Designing a minibinder against a Bradyrhizobium YdhR family protein

The starting design is a helical minibinder of 91 residues, modelled against a YdhR family protein from Bradyrhizobium. Every structure and outcome here comes from computation, not measurement.

Target: MITAVVRYKLPPQIDYAACREHFHKIAPDFREVTGLISKHFIWSENGWAGGVYQWERIEDAKAFYTGPWLEGIIQRYGMKPQIDFYEVFAVTDNTRGKIELFKETVASKWL

Starting design: GKEEIKANLRQFSNEDLAEILDANPLDEAEHPELYEPYAEAREAFRRDPNSPEAMQRLRAVYAELAKGPGFIDIYRQALAEVLEERAREAV

Structure prediction before any mutation:
Amino acid sequence: MITAVVRYKLPPQIDYAACREHFHKIAPDFREVTGLISKHFIWSENGWAGGVYQWERIEDAKAFYTGPWLEGIIQRYGMKPQIDFYEVFAVTDNTRGKIELFKETVASKWL
Amino acid sequence: GKEEIKANLRQFSNEDLAEILDANPLDEAEHPELYEPYAEAREAFRRDPNSPEAMQRLRAVYAELAKGPGFIDIYRQALAEVLEERAREAV
Repeated sequence: MITAVVRYKLPPQIDYAACREHFHKIAPDFREVTGLISKHFIWSENGWAGGVYQWERIEDAKAFYTGPWLEGIIQRYGMKPQIDFYEVFAVTDNTRGKIELFKETVASKWL
Repeated sequence: GKEEIKANLRQFSNEDLAEILDANPLDEAEHPELYEPYAEAREAFRRDPNSPEAMQRLRAVYAELAKGPGFIDIYRQALAEVLEERAREAV
């Protein structure tokens, strides 16, 4: 399991309400993304926005971030997004009462 | 395309552009021949994002980085053109 943290600076014409409205509009489309477990669409008062993604595999994440999504982000926000990848070692899910432990790593080539 | 990207870039202050570029450093392994001029230009722009000389140094590096055929190269060319415009306006 891979966590990706994506951040981009909002241009001044995209305020809090516009950011939230856009994220509400696009969130259903992420049901169709191969290998995506979940995405949190995030906003910060420091003017940065983005998403925190949970991926099944690094290959699925890399295919997504190098595809049409990247072009769309650059066109909408006028900047190359910052993307950081993390290997997930454990998940505590208190809503579902579940703990998942991961013993395998394939981290050597994902950056 | 490129003109839409430039329109969005023009909405950022020079300080915002410096912050954005600081968050997304060039990977030295991808462009080893340009890394040293890039690092120097980025540092000069970070120290004084309103300097026309710093803008022109950064513009020159991004123009060289933009010579590939991909969408990232279109973005880099758009950035170089906006920096050129701002450098001329600041003189």

The binder's first helix lies along target Q13, I74, Q75 and G78, and its loop residue F12 rests on target K9 to P12. From the second helix, D16 and E19 form salt bridges with target K9, while I20 touches K9 and M79. The fifth helix sets F71, I72 and Y75 against the target's stretch from E71 to K80. Edits always refer to the binder, and each trial is compared with the working design, the best so far.

1. Q: L9E, A23K and F71N: keep or toss, going by predicted binding? A: Toss; it worsens sharply, with no reliable pose. Binder L9 lay against target G78, A23 against W48, and F71 against E71, I74 and Q75. Polar replacements probably suit these packing sites poorly, but no single edit can be blamed.

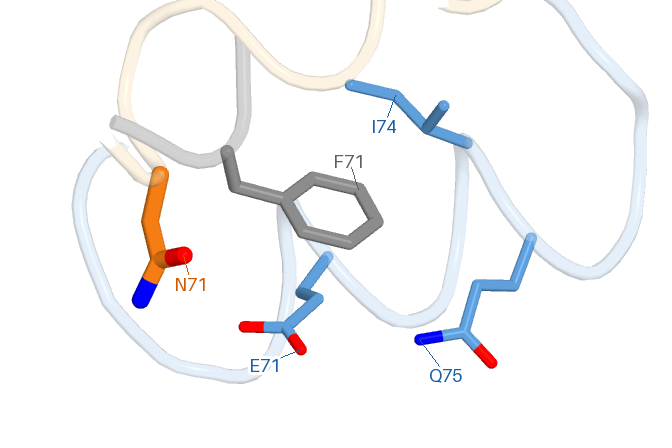
F71N laid onto the earlier pose near target E71, I74 and Q75, with the old side chain gray, the new one orange and target residues blue. In every panel, a dashed line is a polar contact in that particular model; the discussion ignores those that don't recur across predictions.

2. Q: Is the F12L, F71L and I72S variant predicted to improve on the working design? A: No, it is a big step backward, and its placement is uncertain. Binder F12 covered target K9 to P12, F71 met the target helix, and I72 touched K80. Each replacement is smaller, so lost packing is a plausible cause.

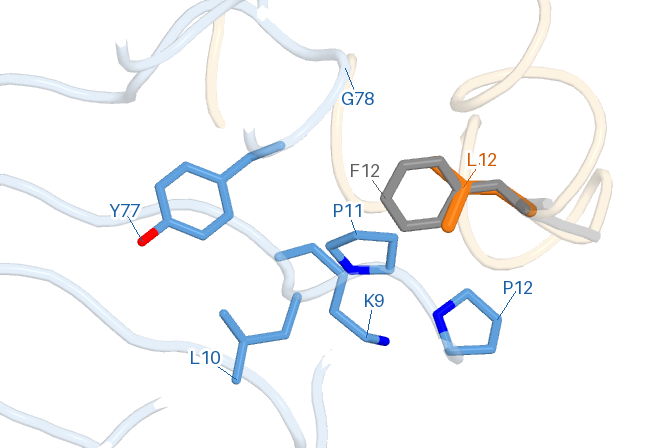
F12L with target K9 to P12, Y77 and G78.

3. Q: I'm curious: do F12R, E19F and Y75E leave the target more firmly bound in the model? A: No, far less firmly, and no convincing complex forms. Charges replace the binder rings that touched target K9 to P12, I74 and M79, while phenylalanine cannot make E19's salt bridge to K9. Any of these could matter.

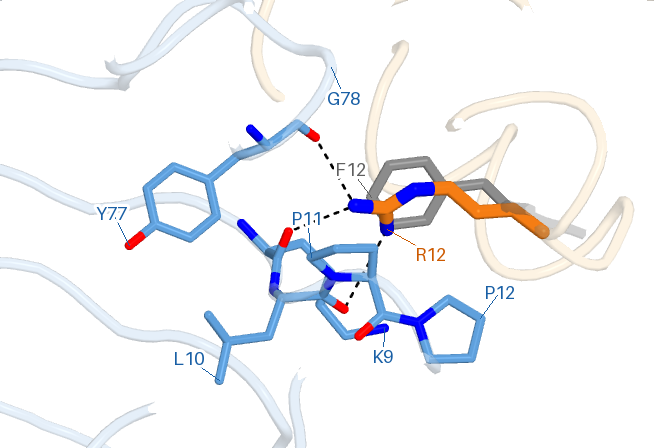
F12R with target K9 to P12, Y77 and G78.

4. Q: Is the E19I variant expected to bind less well than the working design? A: Yes, much less well, without a dependable pose. Binder E19, in the second helix, paired with target K9 and hydrogen-bonded to W48. Isoleucine can do neither, which suggests that this site needs a polar partner.

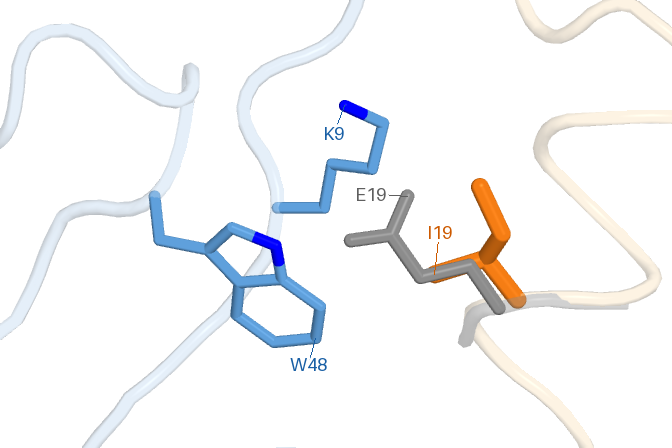
E19I with target K9 and W48.

5. Q: Does the Y75Q variant retain less predicted affinity than the working design? A: No, it holds more, and Y75Q is carried forward. The tyrosine leaned on target I74 and M79; glutamine keeps I74 and hydrogen-bonds to the backbone of G78. Binder I5, L9 and I20 gain packing, though N24 loses some. A slimmer side chain that reaches the backbone may let the surfaces settle together.

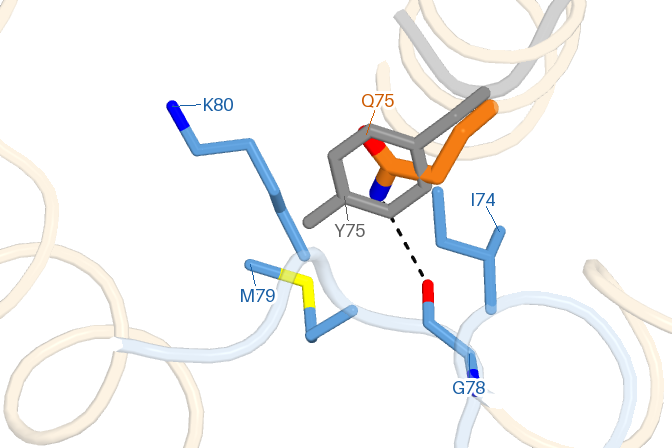
Y75Q with target I74, G78, M79 and K80.

6. Q: N8F: keep or toss, as far as modelled binding goes? A: Toss; it falls steeply, and the pose becomes unreliable. Binder N8, in the first helix, hydrogen-bonded to target Q13 and the backbone of Q75 and R76. Phenylalanine cannot make those bonds, and its ring may be too bulky here.

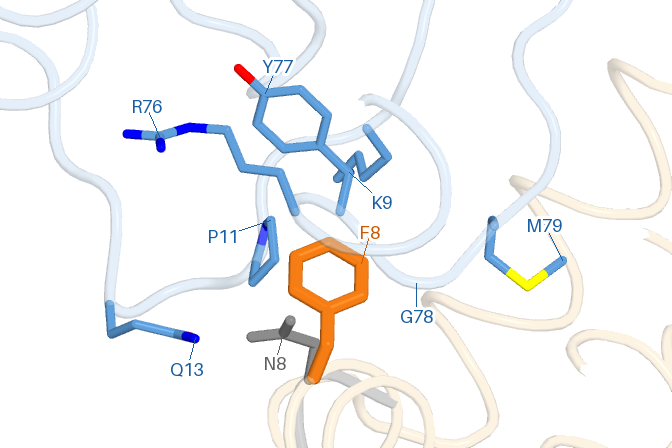
N8F laid onto the earlier pose near target P11, Q13 and R76 to M79.

7. Q: Would you tell me whether E4S, D16Y and I20M together are a predicted improvement? A: No, a major setback, with no clear docking position. Binder E4 hydrogen-bonded to target Q75, D16 paired with K9, and I20 nestled against K9, W48 and M79. Losing the salt bridge could be costly, but the effects cannot be separated.

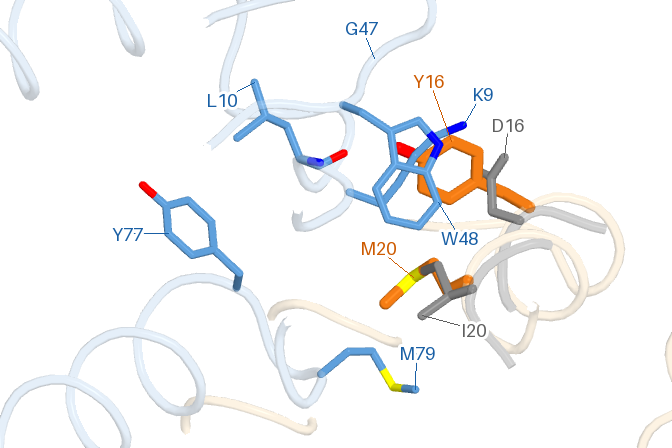
I20M and D16Y laid onto the earlier pose near target K9, W48 and M79.

8. Q: I wonder, do I5H and Q75S give a firmer computed hold on the target? A: No, a much looser one, with no trustworthy pose. Binder I5 touched target I74 and G78, and binder Q75 bonded to the G78 backbone. Histidine may fit poorly, serine may be too short, or both.

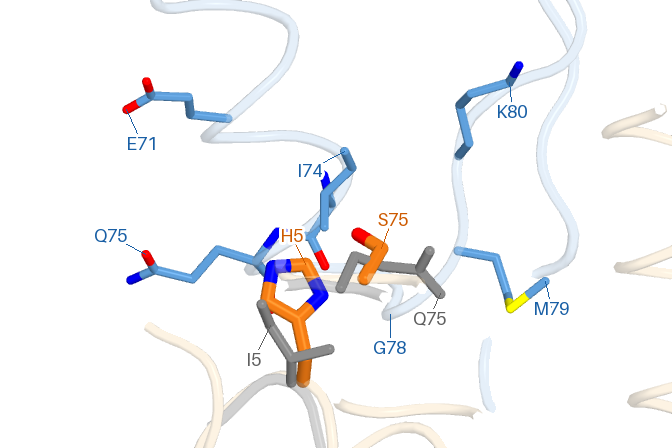
Q75S and I5H laid onto the earlier pose near target I74, G78 and M79.

9. Q: Does the F71K variant bind less well in the prediction? A: Yes, far less well. Binder F71 lay on target E71 and I74, but lysine touches only E71. Binder N8 also loses its bond to target Q13, and L21 and L79 leave M79. An opposite charge beside E71 apparently cannot replace a ring covering I74.

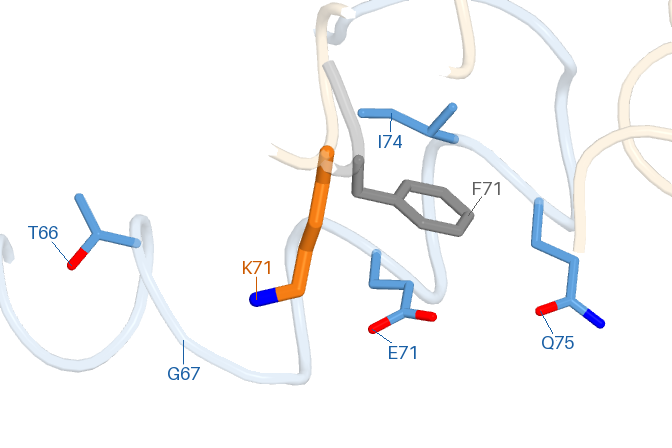
F71K with target E71, I74 and Q75.

10. Q: Is the E43R, M55K and G70S variant predicted to retain less affinity? A: No, it holds more, and all three edits stay. These positions, in the third helix, fourth helix and a loop, have no steady contact with the target before or after. Binder N24 gains contacts with target P81 and Q82, and F71 with Q75, while L79 leaves M79. The contacts do not reveal which edit helps, or how.

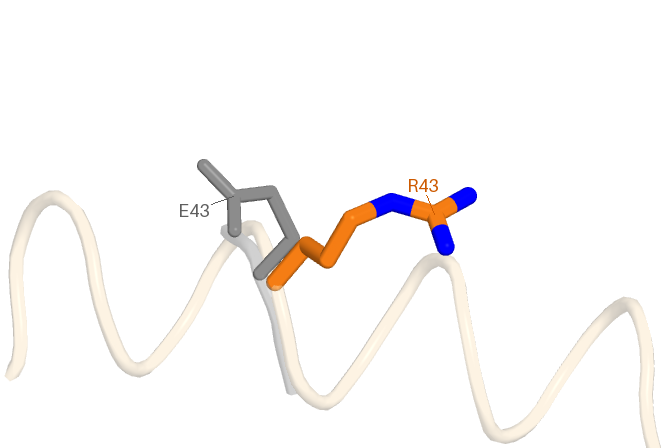
E43R, with no target residue close enough to draw.

11. Q: E4K: keep or toss, on predicted binding? A: Toss; it worsens. Binder E4 lay against target Q75 and hydrogen-bonded to it, whereas lysine only grazes it. Binder N24 also loses its bond to the target's P81 backbone. Glutamate seems the better partner for that glutamine.

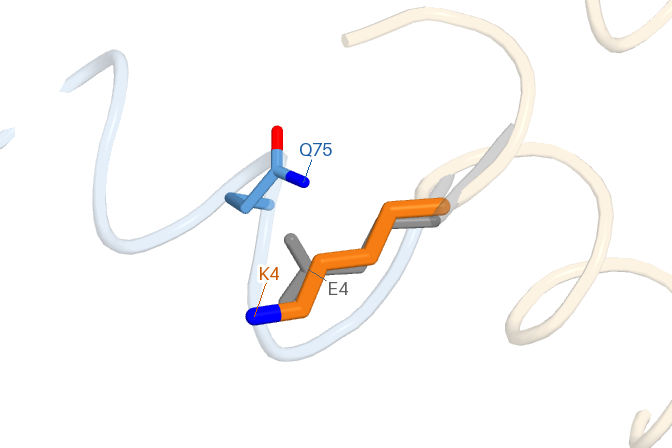
E4K with target Q75.

12. Q: Could you say whether N8I is predicted to improve on the working design? A: Yes, it is an improvement and is carried forward. Asparagine's hydrogen bonds give way to packing on target P11, Y77 and G78. Binder Q11 gains contacts with target P11, P12 and the Q13 backbone, while E4 packs against Q75 no longer. So N8's bonds are dispensable, and N8F more likely suffered from size or shape.

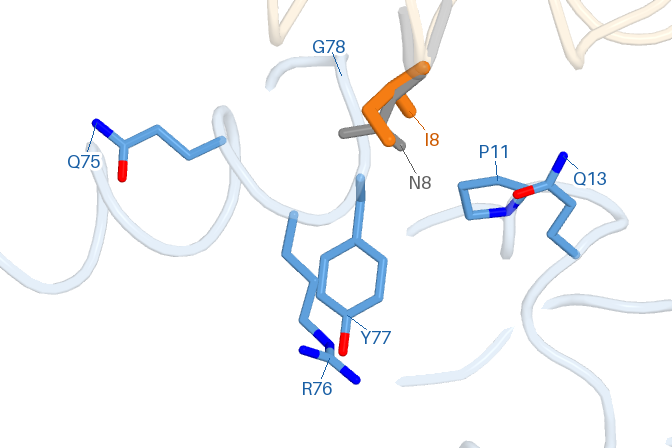
N8I with target P11, Q13 and Q75 to G78.

13. Q: I'd like to know: does I20W leave the target more firmly bound in the model? A: No, far less firmly. Binder I20 touched target K9, W48 and M79. Tryptophan keeps M79 and adds packing and a backbone hydrogen bond at K80, but abandons K9 and W48. Other binder residues gain contacts, though L21 loses M79. The large ring probably cannot fit where isoleucine sat.

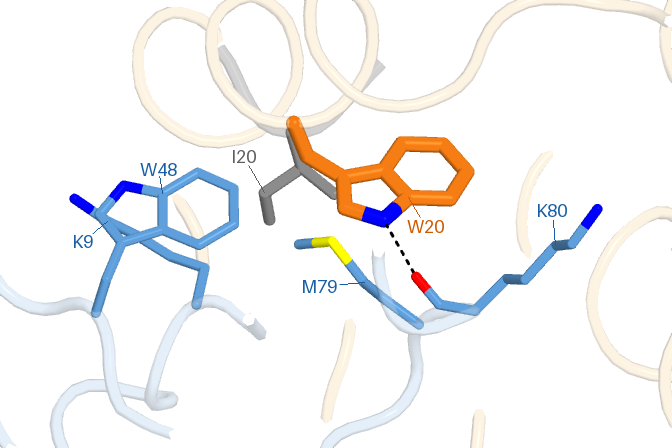
I20W with target K9, W48, M79 and K80.

14. Q: Is the L9V and Y62L variant expected to bind less well? A: No, it binds better, and both edits are kept. Binder V9 retains leucine's contact with target G78 but not M79, which binder F12, L17 and Q75 now reach. Valine may make room for them, though Y62L, in the fourth helix and without steady target contact, could also contribute.

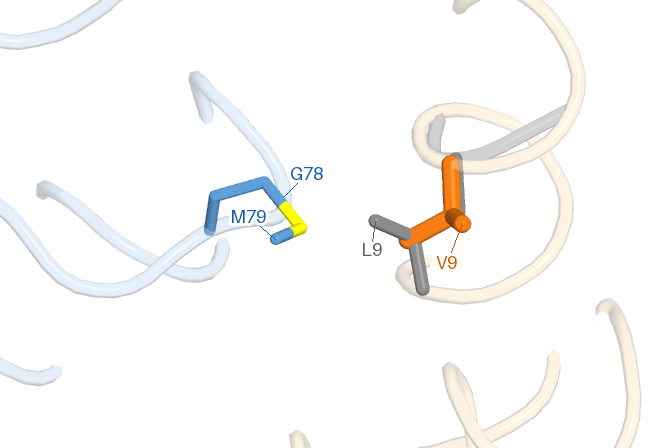
L9V with target G78 and M79.

15. Q: Does the Q11V variant retain less computed affinity? A: Yes, much less, and its pose is in doubt. Binder Q11 stretched along target P11 to Q13 and hydrogen-bonded to the Q13 backbone. Valine's short, nonpolar side chain cannot make that bond and probably lacks the reach.

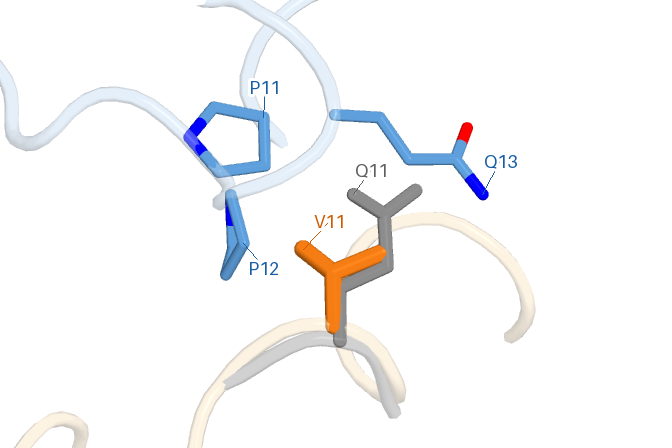
Q11V laid onto the earlier pose near target P11, P12 and Q13.

16. Q: L79S: keep or toss, judging by expected binding? A: Toss; it weakens. Binder L79, in the fifth helix, only brushed target M79, and serine makes no steady contact. Yet binder I5 and V9 lose target G78, and L21 loses M79, so the leucine may brace its neighbours.

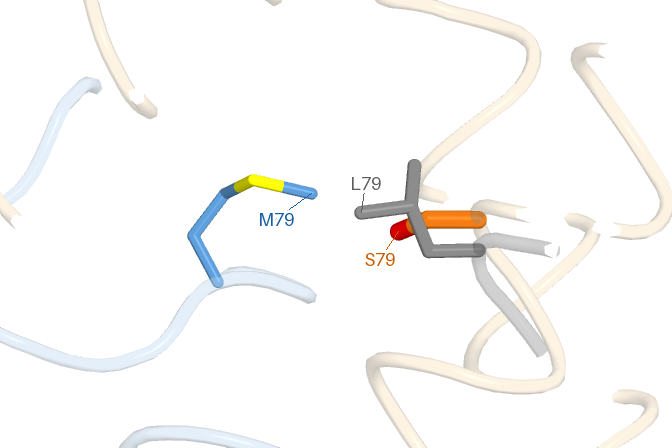
L79S with target M79.

The best design comes from trial 14 and carries N8I, L9V, E43R, M55K, Y62L, G70S and Y75Q. It is predicted to bind far better than the start, with a confidently modelled interface.

Final design: GKEEIKAIVRQFSNEDLAEILDANPLDEAEHPELYEPYAEARRAFRRDPNSPEAKQRLRAVLAELAKGPSFIDIQRQALAEVLEERAREAV

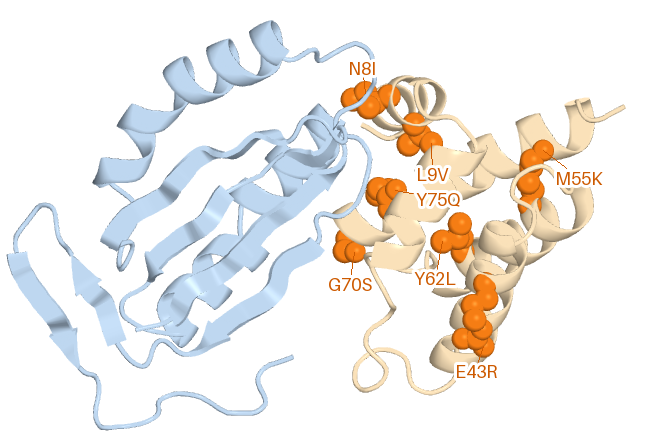
The final complex, with the target pale blue, the binder pale orange and side chains that differ from the start as orange spheres.

What does this target want from a binder? The predictions favor a snug nonpolar surface around target I74, G78 and M79: compact isoleucines at binder positions 8 and 20, phenylalanine at 71, and a supporting leucine at 79. Binder I5, V9, F12, L17, L21 and I72 complete that surface, though none is tested alone.

They also favor well-placed polar groups: glutamate at 19 for target K9 and W48, joined at K9 by D16, and glutamines at 11 and 75 to reach the backbone of target Q13 and G78. They argue against large rings at binder positions 8 and 20, lysine at 4 or 71, serine at 79, and branched nonpolar replacements for Q11 or E19.